# Substitutions in a nanobody designed against TsaB

The target was TsaB from the Patescibacteria group, the type 1 dimerization subunit of the tRNA (adenosine(37)-N6)-threonylcarbamoyltransferase complex.

Target sequence: MNTILFIDTTSNEIIKVGLIINGEEHSVEQNLDKKKAQALLPLIEKILKEKKLKLQDISGIQVNPGPGSFTGIRVGLTIANTLAFLLKVPLNGKPVGEMIDPIY

Starting nanobody, numbered sequentially along the chain: EVQLVESGGGLVQPGGSLTLSCAASGFDIEYFIMAWYRQAPGKKRELVAGIIDASVFRYMDSVKGRFTISRDNAKNSVYLQMNSLRAEDTAVYYCATAIFRGGRAKAVWGQGTLVTVSS

Structure prediction before any mutation:
């Protein structure tokens, strides 16, 4: 099974995550809360659980490097780079271990 | 206020052991990807180990078999057990995560704890 996690934090208003499972896209969005700390990981785990998948079933990660919100892009890339490291998977189609820089 | 505080660094001889601790406040670590980084003098900061939960964790190759990352959600803390320490492990060690707060994304780092491995 080919399961690609995609992450888009380029907006100042929403967080978007999704799965591309054998070419079929499934996504969710969450409004950014201005008053409380929010984590991307529960949203990722929720969408995986809805498809009866685990983090280890992810075969690759795609992250939107921009353009968009400067701080949102940097944190989205940080999360995506760290997660690709943890799972030993390609990020934006690059070989395992290669990091992605933001586009401004 | 979101904060990470590292402790447990010190001077040890080669082959020795240390346990680093990272206490978090202002958020629950259970919901975040937590990581240890280190920075040796004159070197870039590098990722040492990361953890999501008991099933998802990884180490850089040079510390595999010597270091163990863990977390205790009840104490809201992350740990790095370092065994068989070598001179090349000398660095300032940082605990880190990323959050979204106030409509902004933020990398959260502790102040760091120095580990020196020397005869």
């Amino acid at each position: 099974m080919n399961t690609i996690l995609f992450i888009d934090t380029t907006s100042n208003e929403i967080i978007k995550v999704g799965l591309i499972i054998n070419g079929e896209e499934h996504s969710v969005e969450q409004n950014l809360d201005k008053k409380k700390a929010q984590a991307l990981l529960p949203l990722i785990e929720k969408i995986l659980k809805e498809k009866k998948l685990k983090l280890q079933d992810i075969s690759g990660i795609q992250v939107n490097p921009g353009p968009g919100s400067f701080t949102g892009i940097r944190v989205g890339l940080t999360i995506a780079n760290t997660l690709a490291f943890l799972l030993k998977v390609p990020l934006n189609g690059k070989p395992v271990g290669e990091m992605i820089d933001p586009i401004y | 206020e979101v904060q990470l505080v590292e402790s447990g660094g010190g001077l040890v001889q080669p082959g020795g052991s240390l346990t680093l601790s990272c206490a978090a406040s202002g958020f629950d670590i259970e919901y975040f990807i937590m990581a240890w980084y280190r920075q040796a003098p004159g070197k870039k900061r590098e990722l040492v180990a990361g953890i999501i939960d008991a099933s998802v964790f990884r180490y850089m190759d040079s510390v595999k078999g010597r270091f163990t990352i863990s977390r205790d959600n009840a104490k809201n803390s992350v740990y790095l057990q370092m065994n068989s320490l070598r001179a090349e492990d000398t660095a300032v060690y940082y605990c880190a995560t990323a959050i979204f707060r106030g409509g902004r994304a933020k990398a959260v780092w502790g102040q760091g704890t120095l580990v020196t491995v020397s005869s």

All structures and outcomes described here were computed predictions, untested by experiment.

## 1. Alanine 105 to leucine

Ala105, in the binder's CDR3 loop, rested against target Val75. Changing it to leucine was predicted to weaken binding greatly. The variant could not be placed reliably on the target, perhaps because leucine needed more room than the site offered. The starting design remained the incumbent, the best so far.

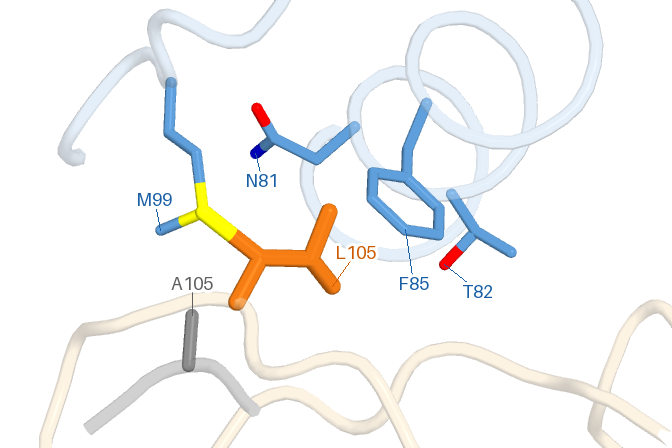
Alanine 105 (gray) to leucine (orange), with target Asn81, Thr82, Phe85 and Met99 in blue. Each close-up shows one of several predicted models, with close polar atoms joined by dashes; only those that persist from model to model count as bonds in the text.

## 2. Glycine 102 to histidine

Gly102 in CDR3 shared a backbone hydrogen bond with target Lys34. With histidine swapped in, the nanobody ended up a stronger predicted binder and became the incumbent.

His102 touched target Glu13, Leu32, Asp33 and Lys34 and bonded to the backbone of Asp33, while binder Gly103 gained a backbone bond to target Asn12. Adding a side chain probably seated the loop better, despite some contacts lost by neighboring residues.

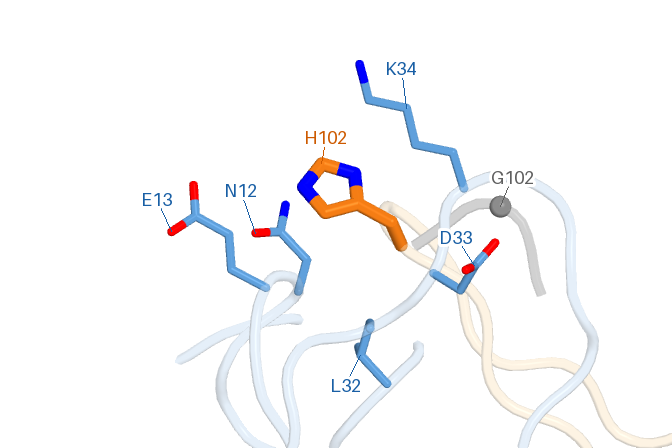
Glycine 102 to histidine, with target Asn12, Glu13, Leu32, Asp33 and Lys34.

## 3. Alanine 107 to aspartate

Ala107 in CDR3 only grazed target Val75. In terms of modelled binding, aspartate was neither a gain nor a loss, and it was not kept.

Asp107 formed a salt bridge with target Arg74. Elsewhere, binder Ile33 and Ala98 gained contacts while Phe100 and His102 lost some, so the changes may have cancelled out.

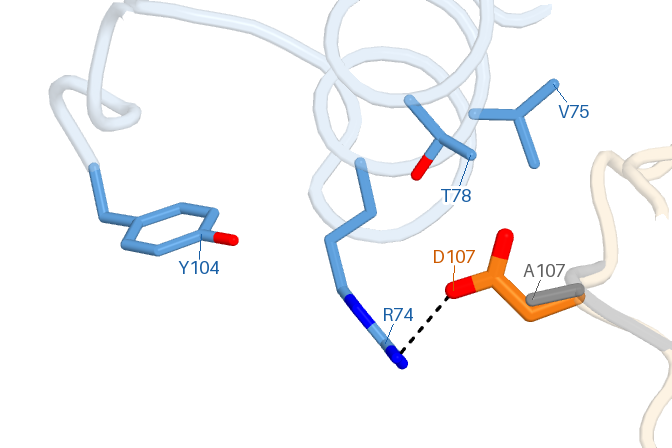
Alanine 107 to aspartate, with target Arg74, Val75, Thr78 and Tyr104.

## 4. Phenylalanine 32 to leucine

Phe32 in CDR1 lay against target Gln38 and Ala39. With leucine, the binder appeared to bind more tightly in the model, and the substitution was carried forward.

The leucine itself merely brushed target Ala39. However, binder Ile33 and Leu47 gained contact with target Thr82, and binder Ala98 with target Val75, while some other contacts disappeared. Removing the ring may have let the nanobody settle better against that target helix.

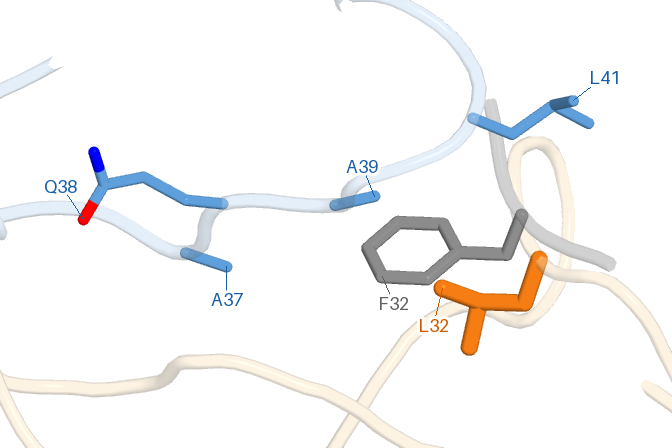
Phenylalanine 32 to leucine, with target Ala37, Gln38, Ala39 and Leu41.

## 5. Alanine 107 to aspartate with Leu32 in the binder

In the new incumbent, Ala107 touched target Arg74. Aspartate was assessed again, and the computed verdict was beneficial, so it was retained.

Asp107 paired with the positive charge of target Arg74 as before, and also hydrogen-bonded to target Thr78. This time Phe100 and His102 of the binder lost nothing. The two aspartate variants differed only at position 32, suggesting that the value of the salt bridge depended on how the rest of the binder sat.

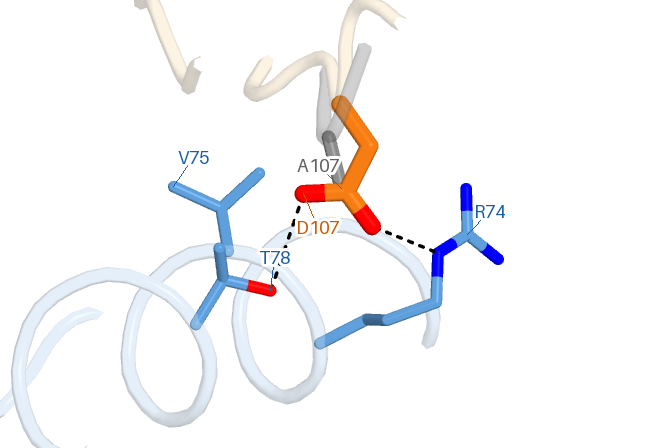
Alanine 107 to aspartate, with target Arg74, Val75 and Thr78.

## 6. Phenylalanine 100 to isoleucine

Phe100 in CDR3 occupied a largely nonpolar pocket formed by target Thr9, Ile15, Leu32, Gln38, Leu40 and Val75, and shared a backbone hydrogen bond with Gln38. When isoleucine was introduced, the prediction was much looser binding, and the incumbent stood.

Ile100 kept the backbone bond but no longer reached target Thr9, Leu40 or Val75. Although hydrophobic, the smaller branched side chain apparently could not span the pocket as the ring had.

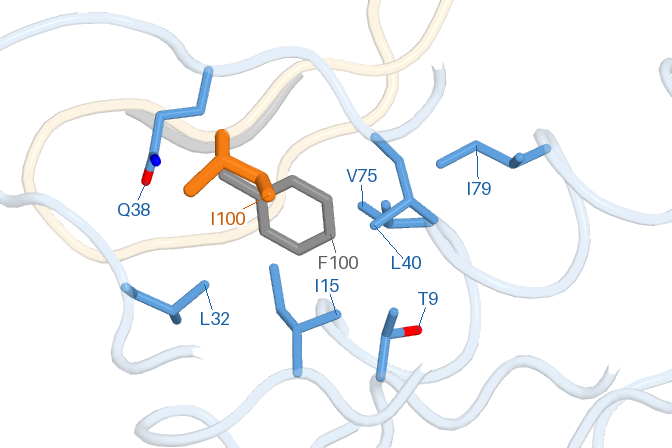
Phenylalanine 100 to isoleucine, with target Thr9, Ile15, Leu32, Gln38, Leu40 and Val75.

## 7. Glycine 50 to leucine

Gly50 in CDR2 made only glancing contact with target Phe85 and Leu86. Leucine sharply weakened predicted binding and was discarded. No dependable binding arrangement emerged. A glycine can matter because it takes up so little space, and bulk here plausibly kept the two surfaces apart.

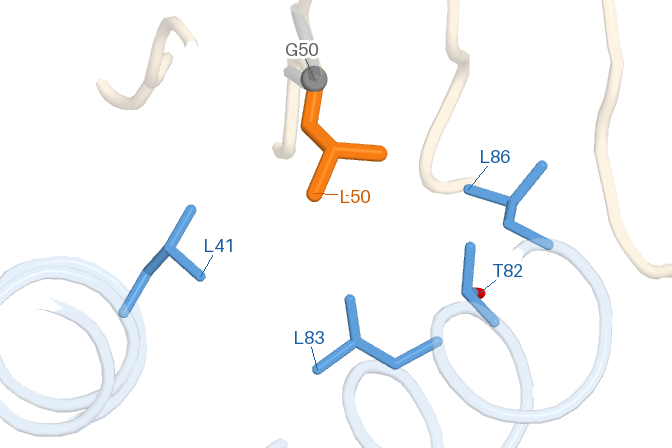
Glycine 50 to leucine, with target Leu41, Thr82, Leu83 and Leu86.

## 8. Phenylalanine 100 to valine

The incumbent's Phe100 still stretched across its pocket to target Thr9, Leu32, Leu40 and Val75. With valine swapped in, the nanobody ended up a far weaker predicted binder, so phenylalanine stayed.

Val100 lost those contacts, touching only target Ile15, Ala37 and Gln38. Its backbone bond survived, although the one between binder Gly103 and target Asp33 did not. An underfilled pocket was again the likely cost.

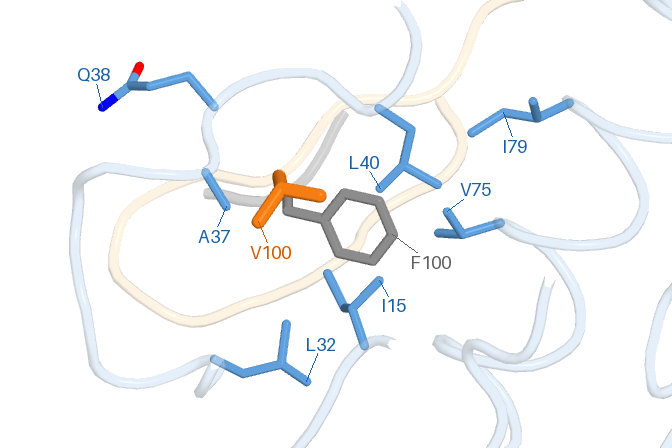
Phenylalanine 100 to valine, with target Ile15, Leu32, Ala37, Gln38, Leu40 and Val75.

## 9. Alanine 105 to leucine in the updated binder

Binder Ala105 now sat against target Thr71 and Val75. In terms of computed binding, leucine was a large step backward from the incumbent and was dropped.

Leu105 touched target Thr9 and Val75, exactly the contacts that binder Phe100 lost. The leucine seemed to compete with the ring for space, which could also explain the first variant.

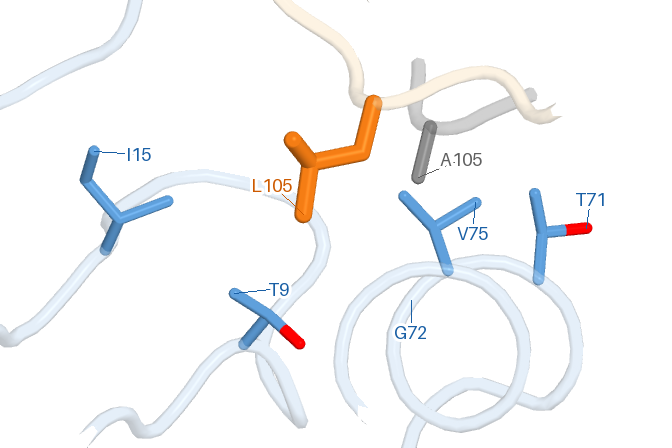
Alanine 105 to leucine, with target Thr9, Ile15, Thr71, Gly72 and Val75.

## 10. Phenylalanine 100 to tyrosine

Binder Phe100 was surrounded by target Thr9, Ile15, Leu32, Gln38, Leu40 and Val75. With tyrosine, the modelled binder appeared to bind about as tightly, and the incumbent was unchanged.

Tyr100 preserved all of those contacts and the backbone bond. This supported the idea that the pocket suited an aromatic ring, with the added hydroxyl bringing no evident advantage.

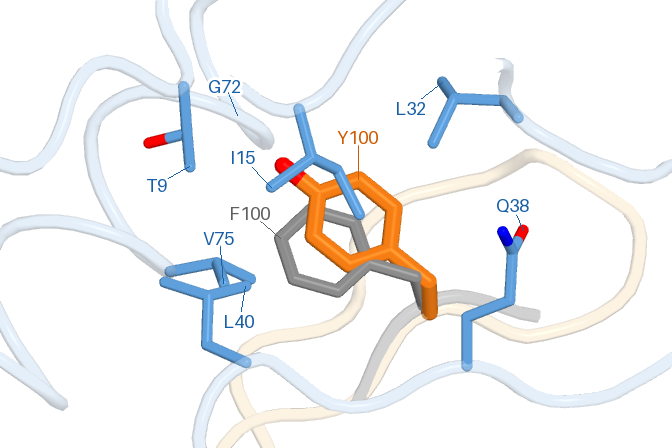
Phenylalanine 100 to tyrosine, with target Thr9, Ile15, Leu32, Gln38, Leu40, Gly72 and Val75.

## 11. Tyrosine 59 to aspartate

Tyr59 in CDR2 scarcely reached target Phe85. The computed verdict on the aspartate variant was strongly detrimental, and it was rejected. Its position on the target was uncertain. The tyrosine's slight contact did not explain so large a loss, though the ring may have supported the nanobody's own structure.

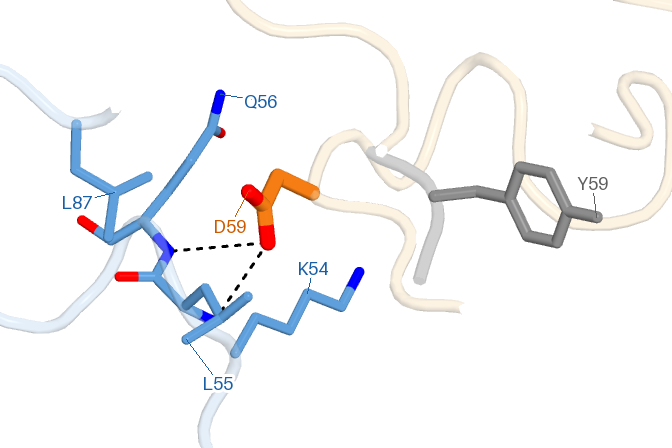
Tyrosine 59 to aspartate, with target Lys54, Leu55, Gln56 and Leu87.

## 12. Arginine 58 to asparagine

Arg58 in CDR2 lay along target Phe85, Leu86 and Lys88 and hydrogen-bonded to the Phe85 backbone, with its positive charge near that of Lys88. Introducing asparagine gave tighter predicted binding and a new incumbent.

Asn58 kept the contacts and the hydrogen bond without the charge, so relief of repulsion was the likely benefit. The gain came even though binder Asp107 lost its hydrogen bond to target Thr78.

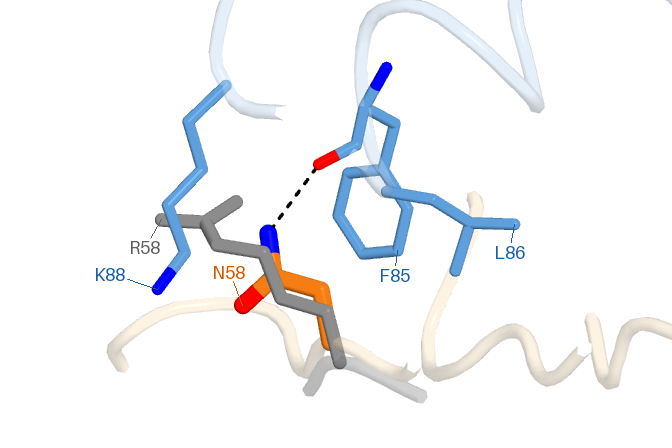
Arginine 58 to asparagine, with target Phe85, Leu86 and Lys88.

## 13. Alanine 105 to threonine

Binder Ala105 remained in contact with target Val75. Threonine weakened predicted binding and was not adopted.

Thr105 still touched Val75, but binder Ala98 lost that contact, Phe100 lost target Leu32, and Gly103 lost its backbone bond to target Asp33. New contacts elsewhere apparently did not compensate. Even modest extra bulk seemed to disturb the loop.

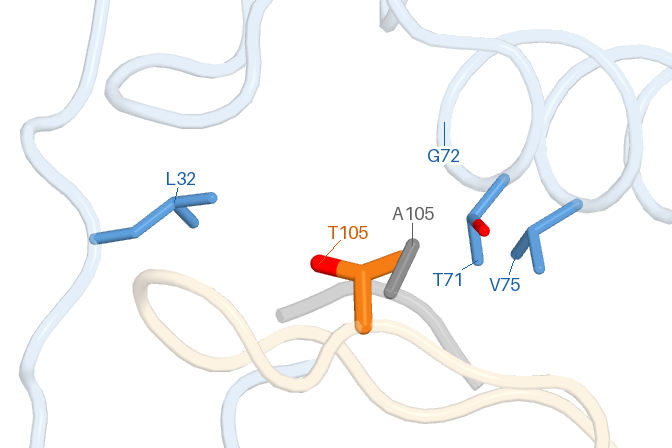
Alanine 105 to threonine, with target Leu32, Thr71, Gly72 and Val75.

## 14. Phenylalanine 100 to leucine

Binder Phe100 continued to fill its pocket, reaching target Thr9, Leu40 and Val75. Swapping in leucine left a much weaker predicted binder, which was set aside.

Like isoleucine, Leu100 retained only target Ile15, Leu32 and Gln38, along with the backbone bond. Moving the branch point apparently could not make up for the missing ring.

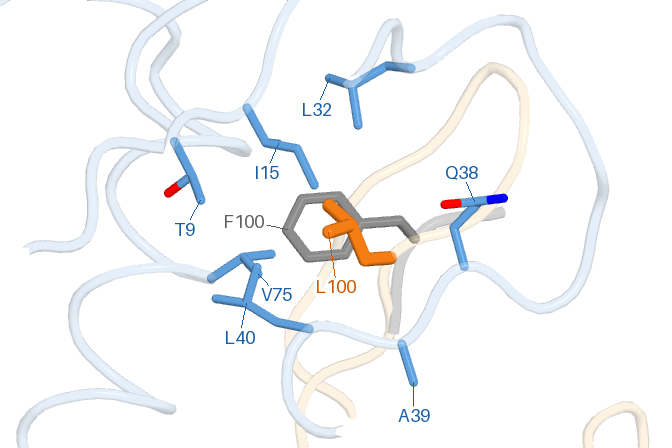
Phenylalanine 100 to leucine, with target Thr9, Ile15, Leu32, Gln38, Leu40 and Val75.

## 15. Tyrosine 59 to leucine

Binder Tyr59 still only skimmed target Phe85. For predicted binding, leucine was a major step backward, and tyrosine was kept. The complex could not be modelled with confidence. Since charged and hydrophobic replacements had both failed, the tyrosine's particular shape may have mattered, but its target contacts offered no explanation.

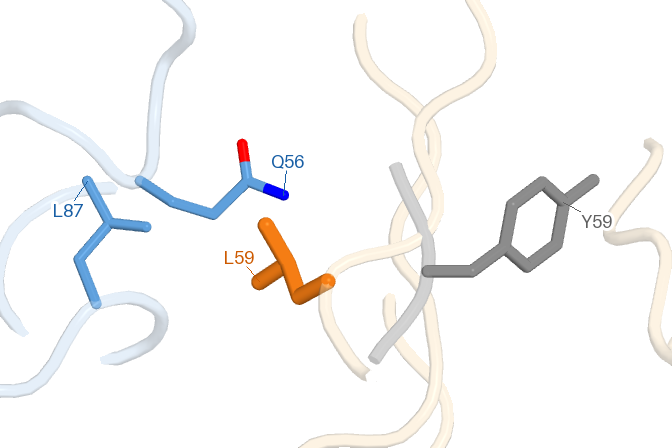
Tyrosine 59 to leucine, with target Gln56 and Leu87.

## 16. Asparagine 58 to methionine

Binder Asn58 touched target Phe85, Leu86 and Lys88 and hydrogen-bonded to the Phe85 backbone. With methionine, the binder appeared to bind far less tightly in the model, and the incumbent held.

No trustworthy placement was found. Methionine is uncharged like asparagine, but its side chain cannot donate the hydrogen bond that both asparagine and arginine made, which suggested that this bond was important.

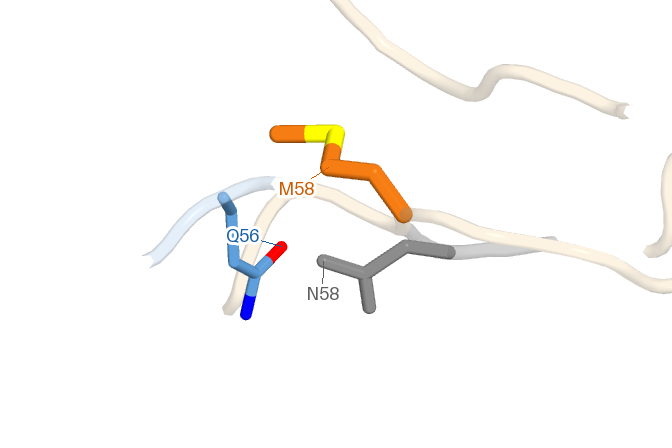
Asparagine 58 to methionine, with target Gln56.

## The final design and what the target favored

The best design was variant 12, which combined phenylalanine 32 to leucine, arginine 58 to asparagine, glycine 102 to histidine and alanine 107 to aspartate. It was predicted to bind far better than the starting nanobody, with a confidently modelled interface.

Final sequence: EVQLVESGGGLVQPGGSLTLSCAASGFDIEYLIMAWYRQAPGKKRELVAGIIDASVFNYMDSVKGRFTISRDNAKNSVYLQMNSLRAEDTAVYYCATAIFRHGRAKDVWGQGTLVTVSS

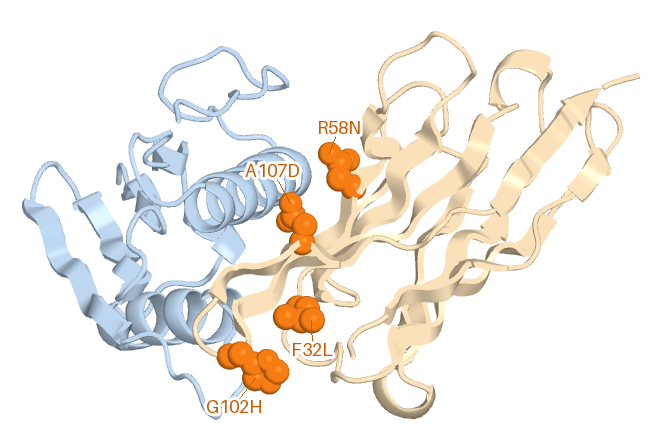
The final complex, with the target in pale blue, the binder in pale orange and the substituted side chains as orange spheres.

In CDR3, the predictions favored an aromatic ring at position 100, either phenylalanine or tyrosine, to fill the pocket around target Ile15, Leu40 and Val75. They favored a small alanine at 105 and, once the binder carried Leu32, an aspartate at 107 facing target Arg74. Histidine was preferred to glycine at 102, although its initial contacts did not persist in the final model, where binder Gly103 bonded to the backbone of target Asp33.

In CDR2, they favored a neutral hydrogen-bond donor at 58, beside target Phe85 and Lys88. Binder Tyr31, Ile33, Leu47, Ile52 and Ala98 supplied largely hydrophobic contacts with the target's helices, though none was varied. The changes to avoid, according to the predictions, were aliphatic side chains at 100, added bulk at 50 or 105, loss of the hydrogen bond at 58, and replacement of Tyr59, however little it seemed to touch the target.